# Side-chain swaps in a minibinder against an FMN reductase

A protein surface that mixes acidic, basic and nonpolar side chains poses a chemical problem: a binder must cover the oily groups without stripping water from charges it cannot pair. The site studied here is such a surface on FMN reductase (NADPH) from a Chloroflexota bacterium, and the binder has 63 residues. All structures and binding outcomes below are computed predictions, not measurements.

Target sequence: MTSVNQNISNSVTLVSGSPNVMSSSRRIGALILDKLSERKFETNIIDLSTLNSEALLGRKDDADVSSALEKVDEARIIVITSPIYRATYTGLLKVFFDLMPQGGLTGKICVPVATGGGNMHQLAVDHGLRPLVASLEGLTVANAIFATSNDLTEDTPSDALRNMLDNVMYELDALI

Starting binder sequence: QKPKFSQYDAQAVQDVYKMIAREKGLDPGNPKTVKAVLKEVLEEFPESKEEAKEELEKLEKKL

Backbone model:
Amino acid sequence: MTSVNQNISNSVTLVSGSPNVMSSSRRIGALILDKLSERKFETNIIDLSTLNSEALLGRKDDADVSSALEKVDEARIIVITSPIYRATYTGLLKVFFDLMPQGGLTGKICVPVATGGGNMHQLAVDHGLRPLVASLEGLTVANAIFATSNDLTEDTPSDALRNMLDNVMYELDALI
Amino acid sequence: QKPKFSQYDAQAVQDVYKMIAREKGLDPGNPKTVKAVLKEVLEEFPESKEEAKEELEKLEKKL
Repeated sequence: MTSVNQNISNSVTLVSGSPNVMSSSRRIGALILDKLSERKFETNIIDLSTLNSEALLGRKDDADVSSALEKVDEARIIVITSPIYRATYTGLLKVFFDLMPQGGLTGKICVPVATGGGNMHQLAVDHGLRPLVASLEGLTVANAIFATSNDLTEDTPSDALRNMLDNVMYELDALI
Repeated sequence: QKPKFSQYDAQAVQDVYKMIAREKGLDPGNPKTVKAVLKEVLEEFPESKEEAKEELEKLEKKL
């Protein structure tokens, strides 16, 4: 039985915390969006770096920031992407999520995607992105992605990244 | 051997265009605005300038 909830069902929103709209974390997240599009999800991307900085800091109202928050609120799945800066996700990501009300991710399935320059940044997902999602009452998938520069070359995922992507999709398929 | 330019990258070009137009007090719905901000938008896509330019030209024709 298919029950259509036109306001909050079968959409996925990628929130990119990178200052660079061509970042590898965003590109990896977009691979997940492609796979969800094949599963008939409506896909959206929010590049936080293109939003008004004063509004992101909570200093003014802005239609684009409001629209971004609505796209997150409407989505069933949130793909959260960030490079790792200073041991964790970017401040850009933090200021956006700080605009959400208490419980702003309730009922949503969240997929963290982090990129770093070495293997030592795996903890940024477990000690940064997972607590962030949990603080907003979101559900974080077990198969979050941490990748390095070796894992995505010219949009070709390494075997390791392909396996992580497959595991994420296997988990999402069981949840949706 | 350049990164593939996806539909999501095309969306980023449009969002950067809108951001820059509004920062300059220009109407993003005016096709003349596309030409006025073209150089600045392309600076945000240094590895994909040709693709970004094509996307802006497509947008201009639709406006």

Each mutant is made from the best design so far, the incumbent, and compared with it. Swaps always refer to the binder.

(1) D15R reverses a charge in the first helix. The starting design has no reliable placement on the target, so D15 has no assignable partners. The mutant scores below the incumbent and is dropped. Its own placement is also uncertain, leaving no contacts to explain the result.

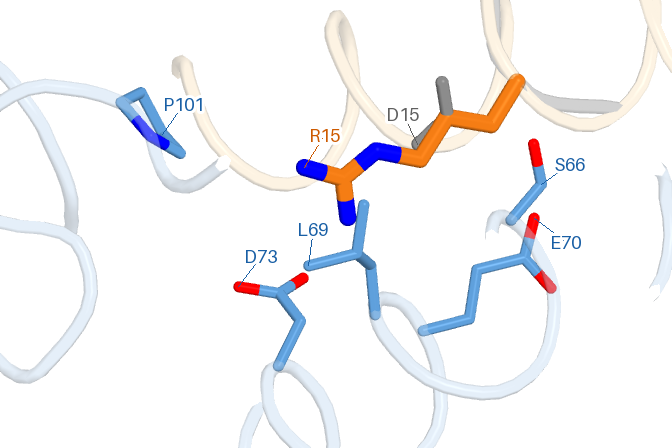
D15R with the old binder laid onto the new pose, showing the old side chain in gray, the new one in orange, and target S66, L69, E70, D73 and P101 in blue. Only one of the repeated predictions is pictured each time, with dashes for its possible hydrogen bonds; only those that persist from model to model count as bonds in the text.

(2) M19P replaces a methionine one turn along the same helix, again with unknown contacts. The predicted effect is negative, and M19 stays. No dependable pose emerges. Proline lacks a backbone amide hydrogen and may disrupt the helix.

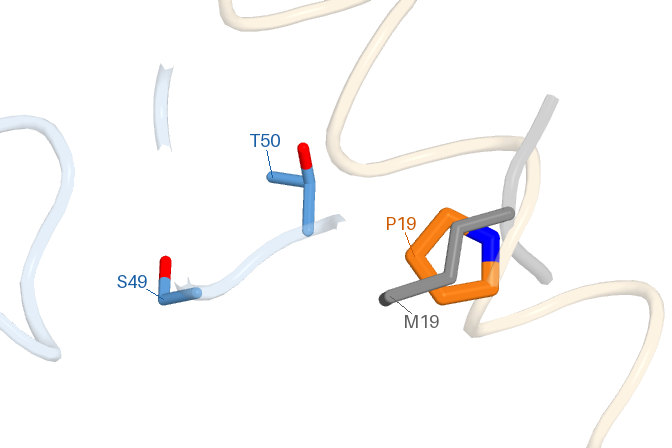
M19P, shown with target S49 and T50.

(3) P3R puts a long, charged side chain in the N-terminal loop, where the proline has no defined partners. The mutant scores above the starting design and becomes the incumbent. A credible pose now appears, with binder R3 lying against target M22, R27 and D155. Extra packing or a freer backbone probably outweighs the repulsion from target R27.

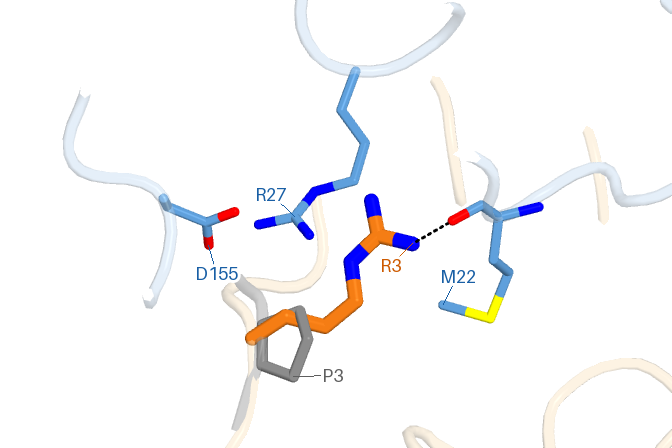
P3R, shown with target M22, R27 and D155.

(4) Q7K adds a positive charge at the start of the first helix, where the glutamine makes no consistent contact with the target. The result is a predicted gain, and the swap is carried forward. The lysine only grazes target T43, so its contacts do not account for the improvement.

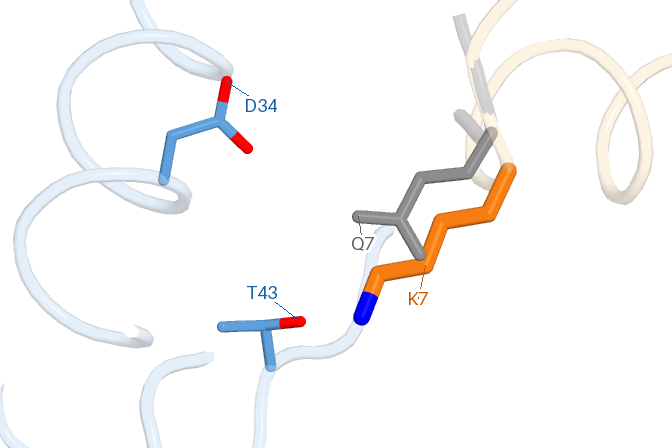
Q7K, shown with target D34 and T43.

(5) Y8A/A12I shrinks one side chain of the first helix and enlarges another. Binder Y8 rests on target A30, L33, T43 and I45, with a hydrogen bond to T43 and another from its backbone to target R26. Binder A12 sits against target V21. The mutant scores far below the incumbent and is discarded. It has no reliable pose, and either the missing ring or the added bulk could be responsible.

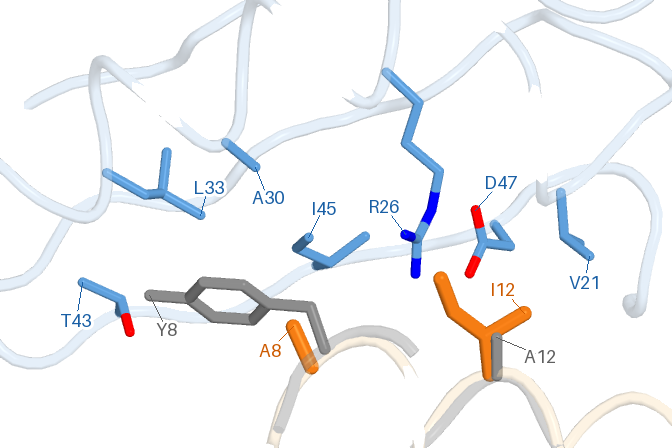
Y8A/A12I laid onto the earlier design's pose, with target V21, R26, A30, L33, T43, I45 and D47.

(6) A12I alone enlarges the alanine facing target V21 while leaving binder Y8 intact. The predicted loss is large, so A12 stays. This swap is enough by itself to unsettle the pose. The helix probably approaches the target too closely here to admit a branched side chain.

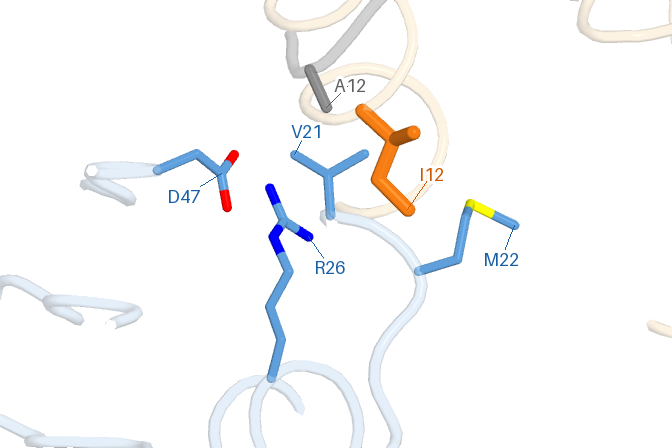
A12I, shown with target V21, M22, R26 and D47.

(7) Q11E converts an amide with no lasting target contact into an acid of similar size. The predicted effect is strongly negative, and Q11 is retained. The binder can no longer be placed with confidence. No contact of the glutamine explains this, although a negative charge may be poorly tolerated so near the interface.

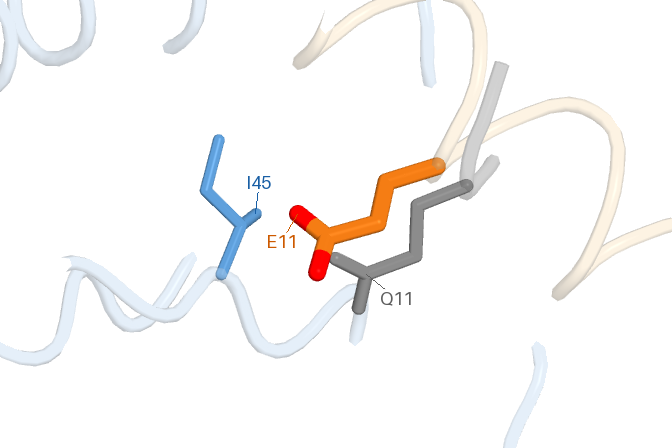
Q11E, shown with target I45.

(8) Y8F removes the hydroxyl from the ring that covers target A30, L33, T43 and I45 and hydrogen-bonds to T43. The mutant scores far below the incumbent, which stands. The pose becomes uncertain even though the ring remains, suggesting that the hydroxyl helps to seat it at the polar edge of this nonpolar patch.

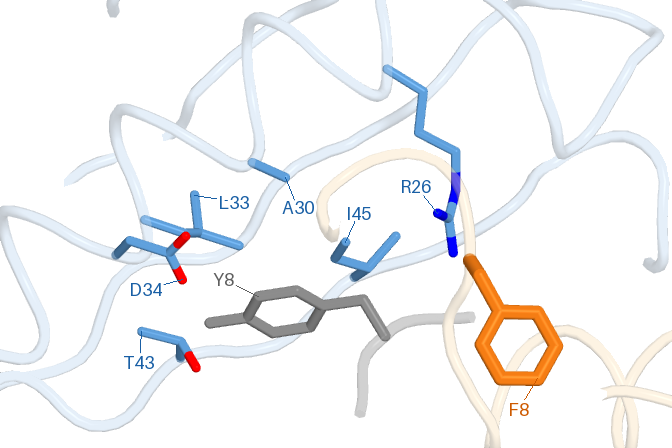
Y8F laid onto the earlier design's pose, with target R26, A30, L33, D34, T43 and I45.

(9) Y8N exchanges the same tyrosine, with its packing and its bond to target T43, for a short amide. A large predicted loss follows, and Y8 stays. Again there is no dependable pose. Asparagine can form hydrogen bonds but probably cannot span the patch, so the position appears to need both the ring and its polar tip.

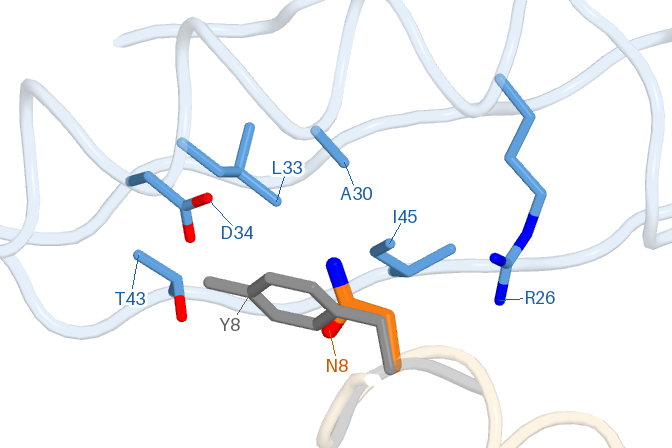
Y8N laid onto the earlier design's pose, with target R26, A30, L33, D34, T43 and I45.

(10) R3Q neutralizes the loop arginine, which in the incumbent leans on target M22 and R27 and lies near the positive charges of target R26 and R27. The mutant scores below the incumbent and is set aside. Binder Q3 still touches target R27 and hydrogen-bonds to the backbone of target M22, a residue that binder D9 now also contacts. Relieving repulsion is evidently not enough, perhaps because glutamine offers less nonpolar surface than the arginine stem.

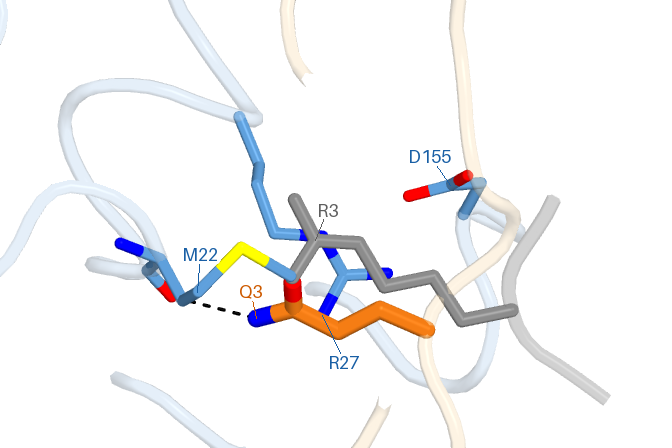
R3Q, shown with target M22, R27 and D155.

(11) S6N/E44Y/S48R alters two loop serines and a glutamate in the second helix. Binder S6 has no regular partner, E44 brushes target N20, V21 and M22, and binder S48 just reaches target M22. The predicted effect is positive, and all three swaps are kept. The new side chains make only marginal contact at most. Elsewhere, binder R3 gains packing and a backbone hydrogen bond with target E154, while binder D9 loses its salt bridge to target R26. The benefit may be indirect, and no single swap can be credited.

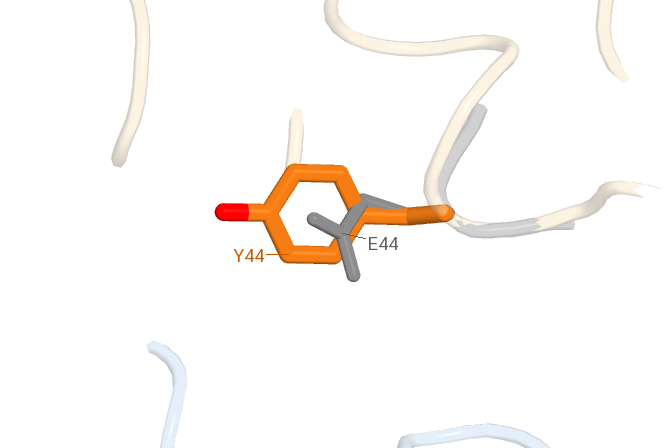
E44Y, with no target residue close enough to be drawn.

(12) D15Y replaces an aspartate that touches target T50 and sits near the like charge of target D47. The outcome is a predicted loss, leaving the incumbent in place. The tyrosine lies against target D47 and T50 and hydrogen-bonds to the backbone of target I45. Its bulk may cost more in fit than these contacts return.

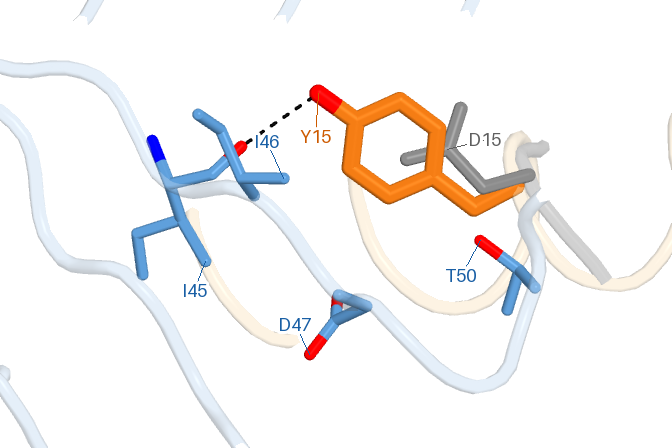
D15Y, shown with target I45, I46, D47 and T50.

(13) K2R/A12W changes a loop lysine that skims target E154 and the alanine that meets target V21. The mutant scores far below the incumbent, and neither swap is kept. No reliable pose remains. Crowding by tryptophan is the likelier cause, given the A12I result, but the two swaps are not separated.

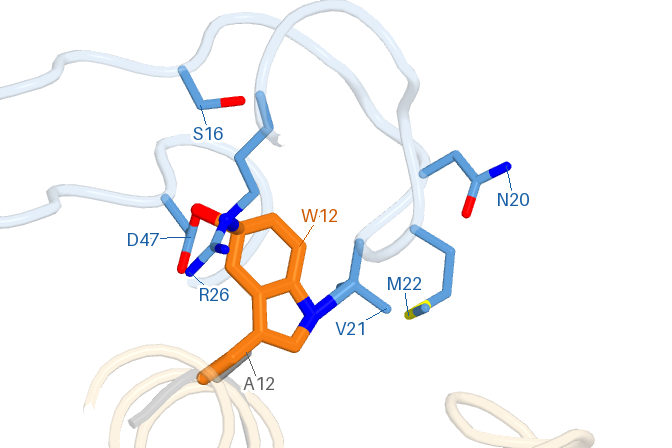
A12W, shown with target S16, N20, V21, M22, R26 and D47.

(14) P28A removes a proline from the loop after the first helix, where it has no persistent target contact. The mutant scores above the incumbent and replaces it. The alanine also stays off the interface, but binder R22 trades its salt bridge with target D64 for a hydrogen bond to the backbone of target T50 and packing against target N52. A more flexible loop may let the end of the helix settle differently.

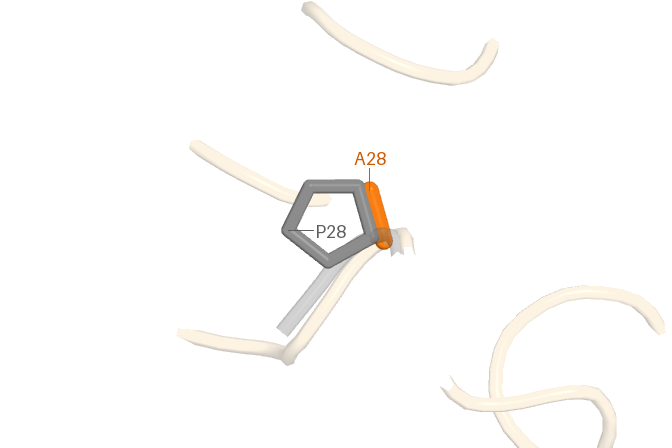
P28A, with no target residue close enough to be drawn.

(15) V13L/D15N/M19F changes three residues of the first helix. Binder V13 has no steady partner, while D15 and M19 both touch target T50, with D15 near the negative charge of target D47. The predicted effect is about neutral, and the incumbent stays. Binder N15 hydrogen-bonds to target D47, both N15 and F19 meet target T50, and binder L13 finds no partner. Binder Y8 shifts its hydrogen bonding and some packing from target T43 to D34, and binder R22 loses its bond to the target T50 backbone. These gains and losses may cancel.

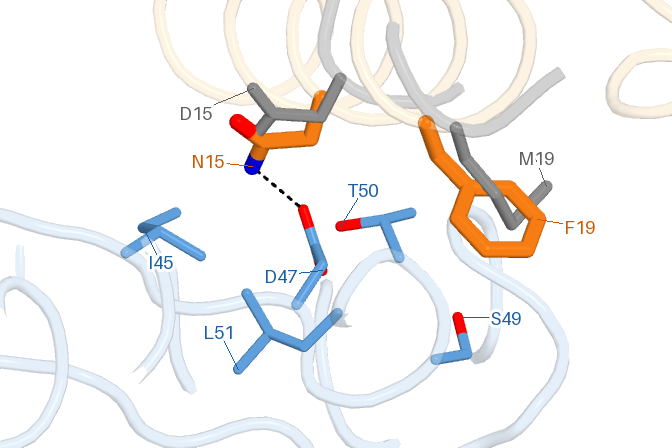
D15N and M19F, shown with target I45, D47, S49, T50 and L51.

(16) R3I/D15H replaces two residues that each lie beside a like charge. Binder R3 contacts target R27, E154 and D155, with a backbone hydrogen bond to E154 and a salt bridge to D155. Binder D15 touches target T50, near target D47. The pair gives a predicted gain and is carried forward. Binder I3 nestles among target R27, L31, D155 and P157, bonding backbone to backbone with D155. Binder H15 rests on target D47 and T50 and hydrogen-bonds to D47. Binder K2, Y8 and D9 gain packing with target D155, D34 and M22, respectively, although Y8 loses its bond to target T43. Both swaps plausibly replace repulsion with a better fit, but their shares are unknown.

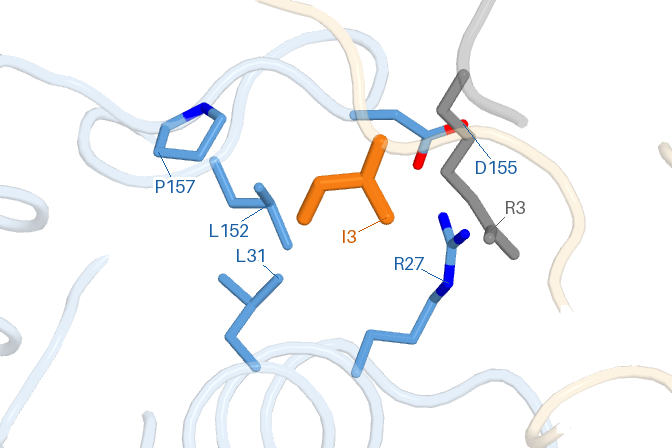
R3I with the old binder laid onto the new pose, showing target R27, L31, L152, D155 and P157.

(17) M19Q puts a polar side chain in place of the methionine that touches target T50. The mutant scores about level with the incumbent and is not adopted. Glutamine keeps the contact, and binder Y8 regains its hydrogen bond to target T43. Position 19 seems to accept varied chemistry provided the helix is preserved.

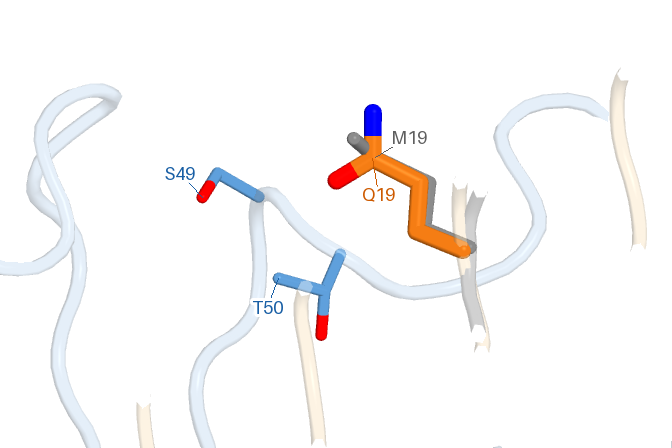
M19Q, shown with target S49 and T50.

(18) H15T shortens the residue that hydrogen-bonds to target D47 and lies against target D47 and T50. The predicted loss is large, and H15 is retained. Threonine reaches only target T50. Binder K18 loses its salt bridge to target D64, and binder D9 and R22 lose packing with target M22 and N52, respectively. New contacts from binder K2, Y8 and R22 to target E154, T43 and D64 do not compensate. Histidine probably helps to position the helix through target D47, and the low helix propensity of threonine may add to the cost.

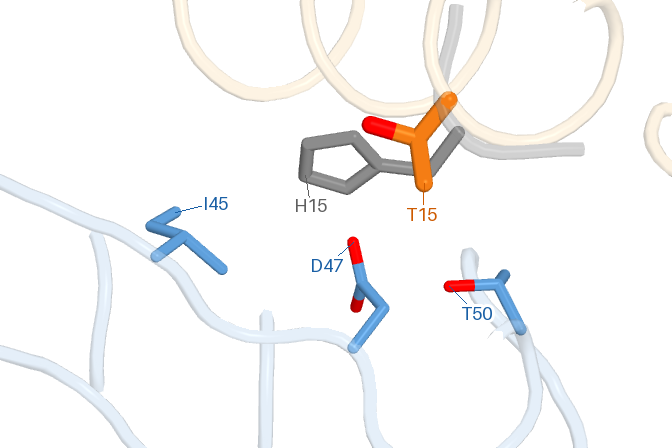
H15T, shown with target I45, D47 and T50.

The best design is mutant 16, which carries P3I/S6N/Q7K/D15H/P28A/E44Y/S48R relative to the start. It scores far above the starting design, and its interface is predicted with confidence.

Final binder sequence: QKIKFNKYDAQAVQHVYKMIAREKGLDAGNPKTVKAVLKEVLEYFPERKEEAKEELEKLEKKL

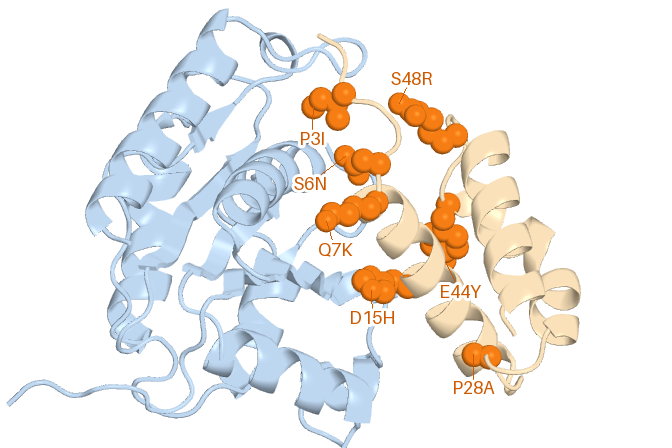
The whole final complex, with the target in pale blue, the binder in pale orange and the side chains that differ from the start as orange spheres.

The predictions favor an interface carried by binder positions 8, 12 and 15 on one helix face, together with position 3 in the preceding loop. Position 8 favors tyrosine over target A30, L33 and I45, and its hydroxyl appears to matter even though the bond to target T43 comes and goes. Position 12 favors a residue as small as alanine against target V21. At position 15, histidine suits target D47 and T50, although its advantage over aspartate is seen only alongside R3I. Position 3 appears to favor nonpolar bulk, with isoleucine reaching target L31 and P157.

Around this core, binder V16 and F45 cover target V21, and binder D9, K18 and R48 form modelled salt bridges with target R27, D64 and D155, respectively, though none of these contacts is tested alone. Lysine at binder position 7 and alanine at 28 are favored despite little or no direct contact. The predictions argue against replacing binder Y8, enlarging A12, or placing glutamine at 3, glutamate at 11, threonine or tyrosine at 15, or proline at 19.